The site on this DUF4192 family protein poses a mixed chemical problem. A binder must cover a partly nonpolar helical surface, meet the exposed backbone of an adjoining loop, and accommodate positive and negative charges lying close together. The binder here is a 121-residue nanobody.

Target sequence: MSPSPTTKDASAPSAEPSLNATPSPTRIDIASDLLRRENLAETIRSLPFGERTDEQHAELSNTDRANTEMLRRVLSVHGWPGVPLVGADAARAAWLIALRSDDAEFQTDALAALAEAVTAGEAEPAWWAHLYDRSCALTGVKQWFGTQFRNSADGVEVYPVDDPENLDARRAQYGLEPHEKKVAAVRQRHGGRAA

Starting nanobody: EVQLVESGGGLVQPGGSLRLSCAASGRTDSVENMGWFRQAPGKGRELVASIDWKDGSTYYPDSVEGRFTISRDNAKRMVYLQMNSLRAEDTAVYYCAAIDVGPAGRLSFYWGQGTQVTVSS

Predicted complex (target, then binder):
């Protein structure tokens, strides 16, 4: 007896994406700006969360918002800055900038643009899955792909997942490894930290 | 398609309580979550409380955990936020939000106009 297939609408990008192997990026200026901005945000994040002052928290927040505004301008003119426009490294930088935004409505717009890029082979389907789950976590909605975690009394736990019985089928469609492997890796990193 | 009207804000002393109400109307049958967000001057909107419309489960960020409670009355199409042990940093405009997951899996946000909460001695 076959199990009943139940899946949400194919709102997400195609599960068959690949990076486009086209020539050099056509907008090196945008690529350089994305890389510089992501590097600045990452540098501030190298400080452990518990060791940041209020001023450092504010600096990080301001940096993420400035990066959000830059990416918003790029999206409005070019759509998602995929590999043909900016190259693989800068496309990934754009994805990280979107993930770190505190603006859930912006993330929804970014998700739409990213979906088009994934369908065109210009971005990764796993990037869409992570960004979707991040927007859920930011707004208190149950996540779909199990990519988000939160702190708990017992260490770290998976942020609540909708329809957990079909989780790995969804993950496989988007190029994500089995969820239990991801959970083990996250717990190993969290549990490996000195108390 | 969803209209939200908040009420119940005001001036309160530190340690006090307020109860915010949100009346929902329009096409609410597809709403996945209802929530409360707040925005202090010069800051972005941040989640304060969320309730899953199907199973009633709730979520709170650490900053309000144990002090704030979201609840609903489906028959009256009302969502409430009980705020206890209020602090100066809770001062903000509070917005009711409805979150719909559309056919394409896209989150759509419907916002009320907001209600001011001021915590001051």

Residues are numbered sequentially along each chain, not by an antibody scheme. All structures and binding effects described here are predicted by computer, and none has been measured. Each variant is built on the incumbent, the best design so far, and compared with it. The starting nanobody is the first incumbent.

## D52Y

Q: What does D52Y do in the binder's CDR2?

A: The modelled interaction gets much weaker. D52 forms a salt bridge with K142 in the target loop, whereas the tyrosine variant has no reliable pose. Trading a compact negative group for a bulky neutral ring probably removes an anchor.

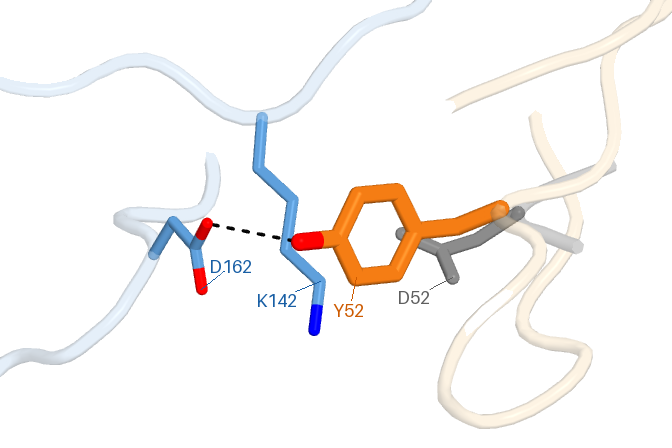
D52Y near target K142 and D162, with the old side chain gray, the new one orange and target residues blue. These views use one predicted model apiece and draw its polar contacts as dashes; only those that persist from model to model count as bonds in the text.

## R106M

Q: How does R106M in CDR3 fare?

A: It underperforms in silico. Arginine rests against the target's helical T108, while methionine reaches target L111, A112 and W128 instead. These nonpolar partners look suitable, so the contacts alone do not explain the loss.

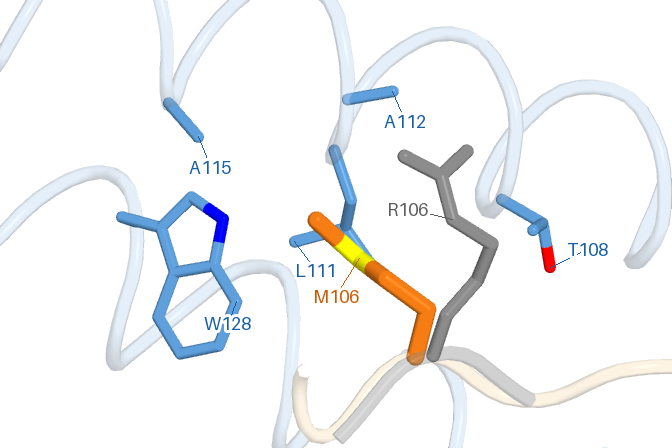
R106M with target T108, L111, A112, A115 and W128.

## K54T

Q: What follows from K54T in CDR2?

A: The mutation is expected to hurt. Lysine only grazes target D162, but threonine makes no lasting contact at all, and binder L107 also loses touch with target S135. A long, positive side chain near that aspartate may be useful even without a firm salt bridge.

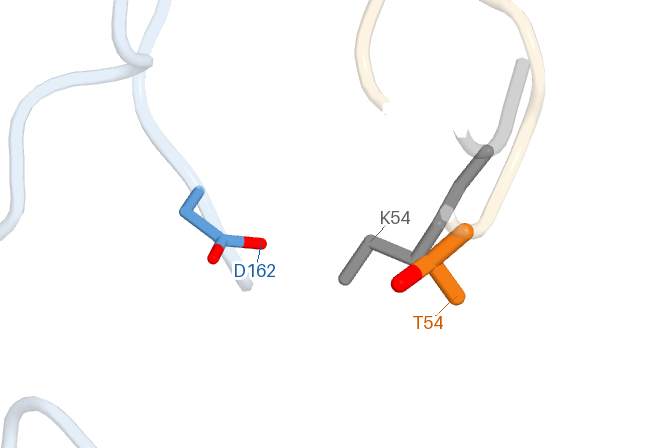
K54T with target D162.

## N33W

Q: What happens with N33W in CDR1?

A: It is computed to be strongly unfavorable. Asparagine hydrogen-bonds to the backbone of target G140 and lies against V141. Tryptophan instead touches target T139 and bonds to its backbone. The pose shifts, and binder S50 also switches its hydrogen bond from G140 to T139. The large ring seems to push the nanobody out of register with the loop.

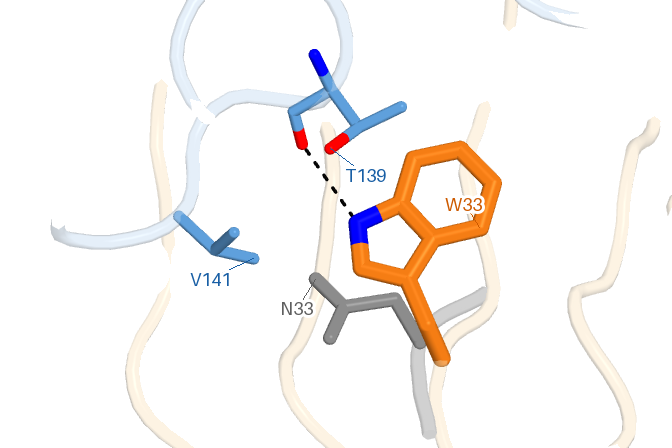
N33W with target T139 and V141, the old binder laid onto the new pose.

## S50D+P103Y

Q: How does S50D+P103Y, in CDR2 and CDR3, compare?

A: The pair badly underperforms in silico. S50 sits against target G140 and hydrogen-bonds to its backbone, while P103 has no stable contact. The variant cannot be placed with confidence. A charge pressed against the loop could be costly, as could losing proline's rigidity, but the effects cannot be separated.

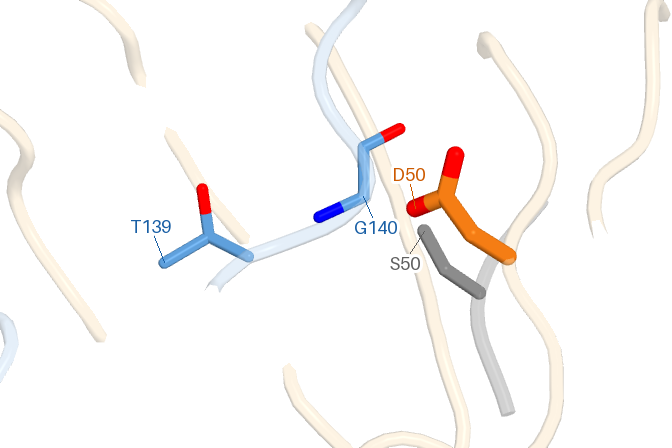
S50D with target T139 and G140.

## S57N

Q: What is the effect of S57N in CDR2?

A: The modelled interaction weakens sharply. Serine just brushes target K142, and with asparagine no dependable pose emerges. So light a contact hardly explains the drop, though space beside the lysine may be tight.

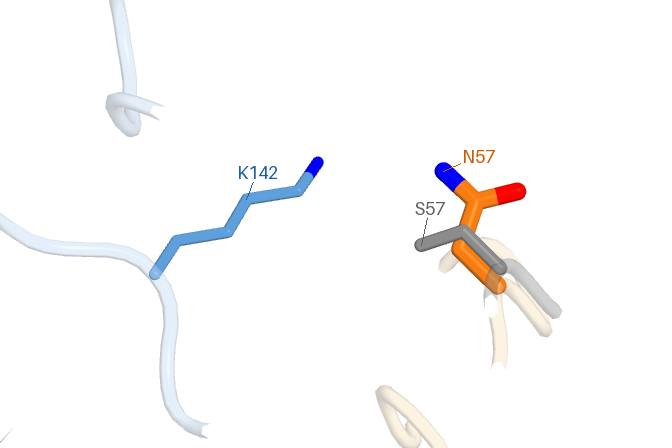
S57N with target K142.

## L107Q

Q: What comes of L107Q in CDR3?

A: It is expected to hurt considerably. Leucine leans on S135 in a target helix, and glutamine hydrogen-bonds to the same residue. Binder E32 also moves away from the like charge of target D162. Both changes sound helpful, but shielding a polar amide from water may cost more than one hydrogen bond repays.

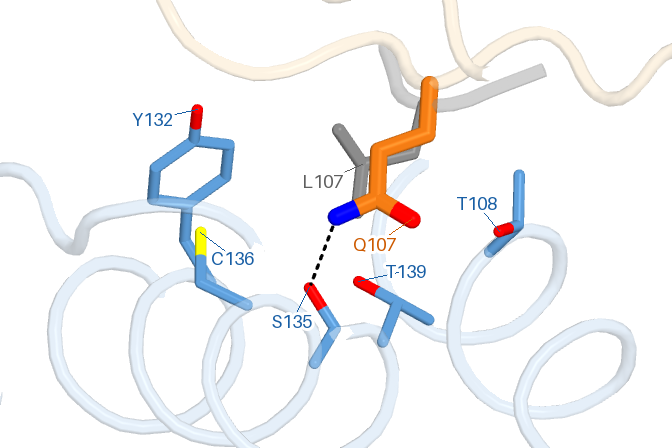
L107Q with target T108, Y132, S135, C136 and T139.

## N33L

Q: How does N33L in CDR1 perform?

A: The computed effect is highly unfavorable, and the pose becomes uncertain. Leucine is close to asparagine in size, but its side chain cannot hydrogen-bond to the backbone of target G140. Together with the tryptophan result, this suggests that the position needs both modest size and polarity.

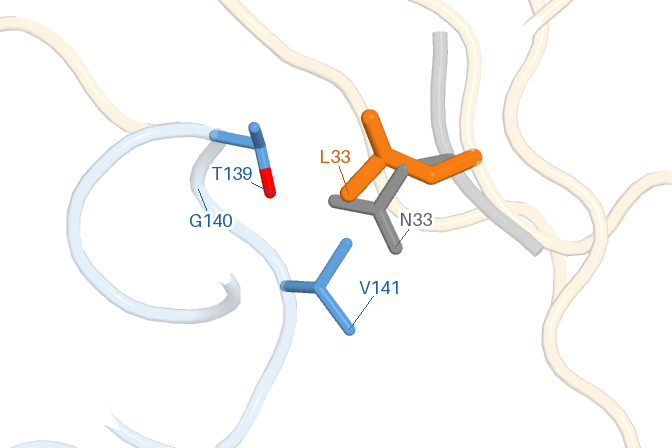
N33L with target T139, G140 and V141.

## R106L+F109I

Q: What does R106L+F109I do in CDR3?

A: The modelled interaction becomes far weaker. Arginine at 106 touches target T108, whereas leucine finds no steady partner. F109 spans target A104, E105 and T139, while isoleucine keeps A104, adds T108 and loses the other two. A flat ring may bridge these helices better, although either mutation could be responsible.

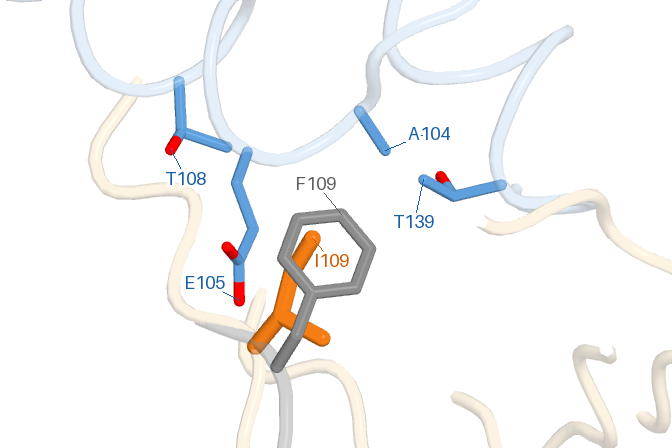
F109I with target A104, E105, T108 and T139.

## D52E

Q: What is the result of D52E in CDR2?

A: It underperforms by a wide margin in silico. Aspartate pairs with target K142, but the glutamate variant has no trustworthy pose despite keeping the charge. Since tyrosine also fares poorly, this position appears to need a short side chain, with one extra methylene already too much.

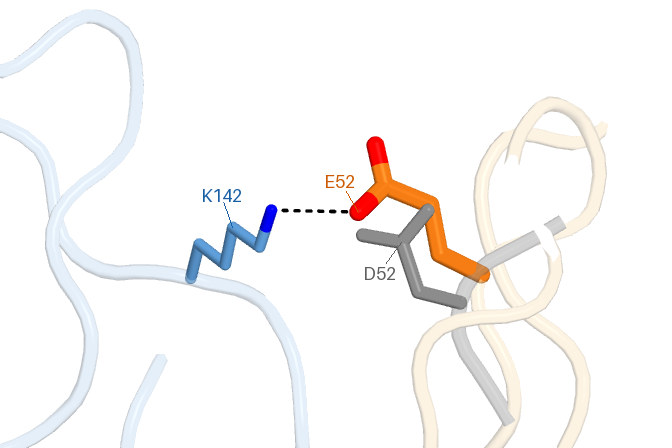
D52E with target K142.

## S50E+F109M

Q: Where does S50E+F109M, in CDR2 and CDR3, stand?

A: The combination is expected to hurt greatly, and its placement is unresolved. It replaces both the serine bonded to target G140 and the ring lying across target A104, E105 and T139. Both variants with an acid at binder position 50 fare poorly, but each carries a second mutation, so blame remains open.

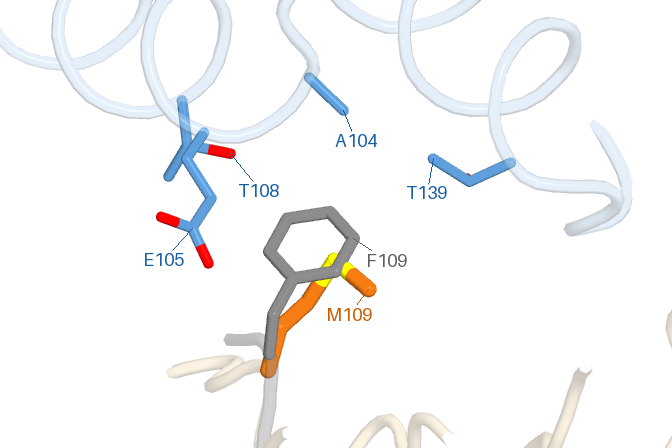
F109M with target A104, E105, T108 and T139, the variant laid onto the earlier design's pose.

## I99D+F109I

Q: What happens to CDR3 with I99D+F109I?

A: The change is computed to be very unfavorable, with no convincing pose. In the incumbent, I99 nestles against target V141 and F109 covers the helical surface. A carboxylate is a poor partner for valine, and isoleucine offers less area than phenylalanine, but neither effect is isolated.

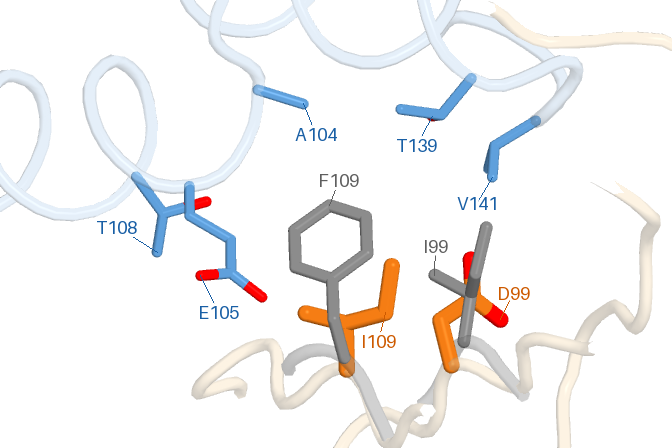
I99D+F109I with target A104, E105, T108, T139 and V141, the variant laid onto the earlier design's pose.

## K54R

Q: How does K54R in CDR2 turn out?

A: The modelled interaction gets stronger, and this variant becomes the incumbent. Where lysine only grazes target D162, arginine forms a salt bridge, although it also nears the positive K142. Its longer reach and broad charged tip plausibly account for the gain, consistent with the loss seen for threonine.

Elsewhere, binder E32 moves away from D162, the backbone of binder G42 gains a hydrogen bond to target R65, and binder N33 loses its bond to target G140.

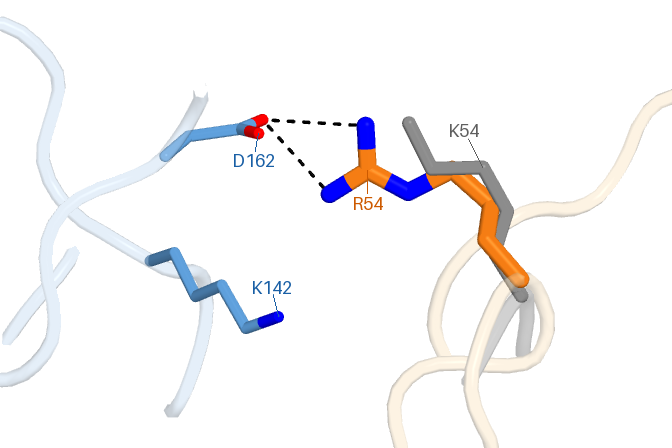
K54R with target K142 and D162.

## D55E

Q: With R54 in place, what does D55E do in CDR2?

A: It falls far short of the incumbent in silico. Glutamate keeps aspartate's salt bridge to target K142, but binder D52 loses its bridge to that lysine and R54 loses its bridge to target D162. Binder E32 again approaches D162, while N33 regains its bond to target G140. The longer acid seems to preserve its own pairing at its neighbours' expense.

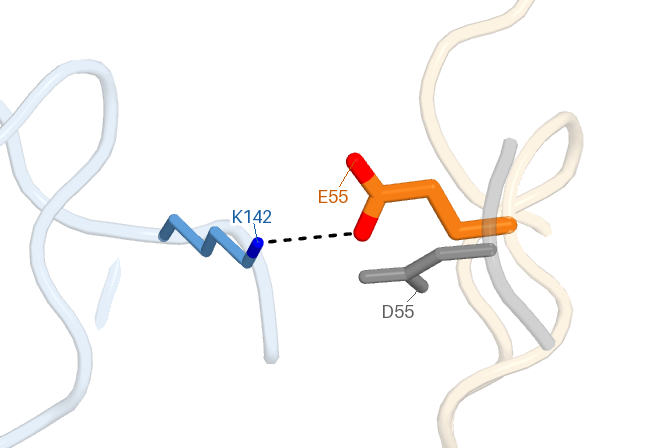
D55E with target K142.

## E32H+L107M

Q: What is the outcome of E32H+L107M, in CDR1 and CDR3?

A: The pair is computed to be favorable and joins K54R in the new incumbent. E32 has no steady contact, whereas histidine lightly touches target V141 and D162. At 107, leucine's contact with target S135 gives way to methionine's with Y132, C136 and V141. Binder N33 recovers its bond to target G140, while I99 loses a contact with target T139.

Flexible methionine may fit this nonpolar patch better, and histidine removes a negative charge from the vicinity of D162. Neither can be credited alone.

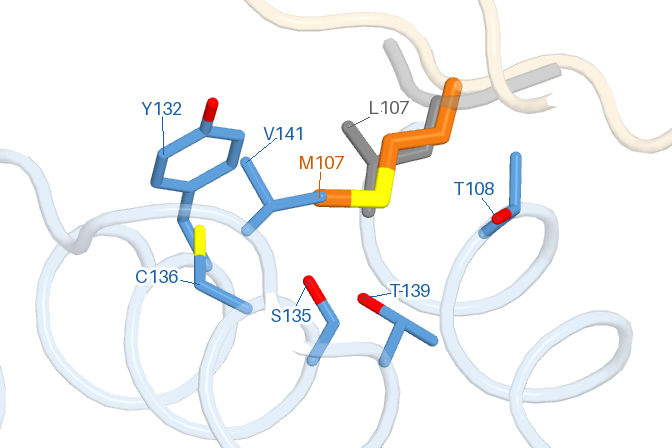
L107M with target T108, Y132, S135, C136, T139 and V141.

## N33S+M107V

Q: How does N33S+M107V, in CDR1 and CDR3, measure up?

A: Predicted binding gets much weaker, and no pose is well supported. Both side chains become shorter. Serine may not reach the backbone of target G140 as asparagine does, and valine may not span target Y132, C136 and V141 as methionine does. Their separate effects are unknown, and the incumbent stays.

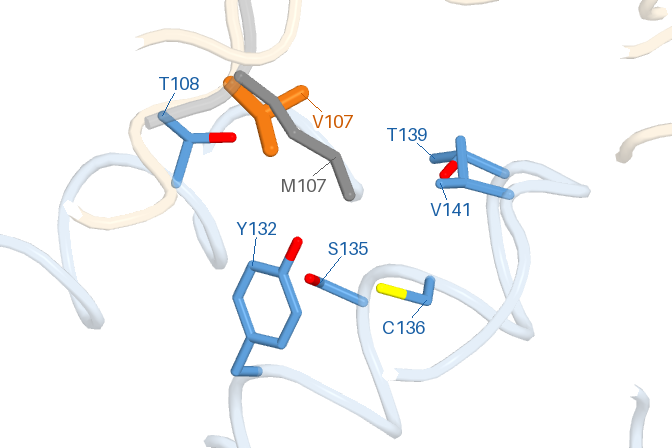
M107V with target T108, Y132, S135, C136, T139 and V141.

## What this target asks of a binder

The best design overall carries E32H+K54R+L107M. It far outperforms the starting nanobody in silico, and its interface is predicted with confidence.

Final nanobody: EVQLVESGGGLVQPGGSLRLSCAASGRTDSVHNMGWFRQAPGKGRELVASIDWRDGSTYYPDSVEGRFTISRDNAKRMVYLQMNSLRAEDTAVYYCAAIDVGPAGRMSFYWGQGTQVTVSS

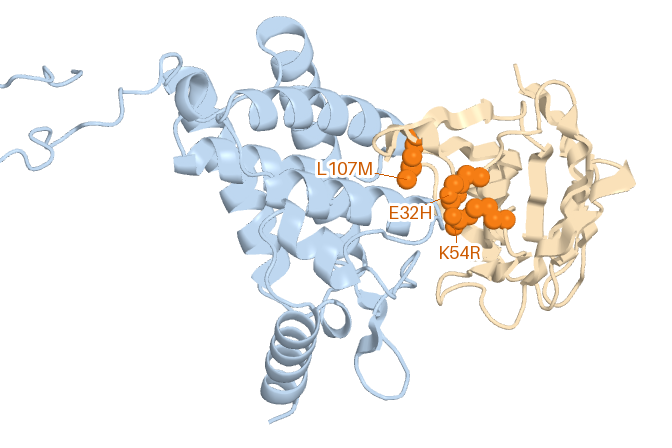
The whole final complex, with the target pale blue, the binder pale orange and side chains that differ from the start as orange spheres.

At the target loop, the predictions favor compact hydrogen-bonding side chains, with binder N33 and S50 meeting the backbone of G140. Around target K142 and D162, they favor precisely sized polar groups: binder D55 and S57 engage the lysine, and R54 bridges to the aspartate. Binder position 52 also does best as aspartate, although its salt bridge is not among the final contacts.

Nonpolar side chains suit the adjoining surface. Binder M107 reaches target Y132, C136 and V141, I99 rests on V141, and F109 spans A104, E105 and T139. Other binder positions, left unmutated, complete the interface: F37 and L47 cover target T139, W111 hydrogen-bonds to E105, Y59 lies against R150, Y159 and P160, and D62 and E65 pair with R150.

The predictions argue against lengthening the binder's acids at 52 and 55, enlarging S57, putting large or nonpolar groups at 33, placing a polar amide at 107, or replacing the positive side chain at 54 with a short neutral one. They also favor keeping R106 and, on the weaker evidence of paired mutations, S50, I99 and F109. A new hydrogen bond or nonpolar contact is not enough by itself, and the favored side chains are those that appear to fit while leaving most neighbouring contacts intact.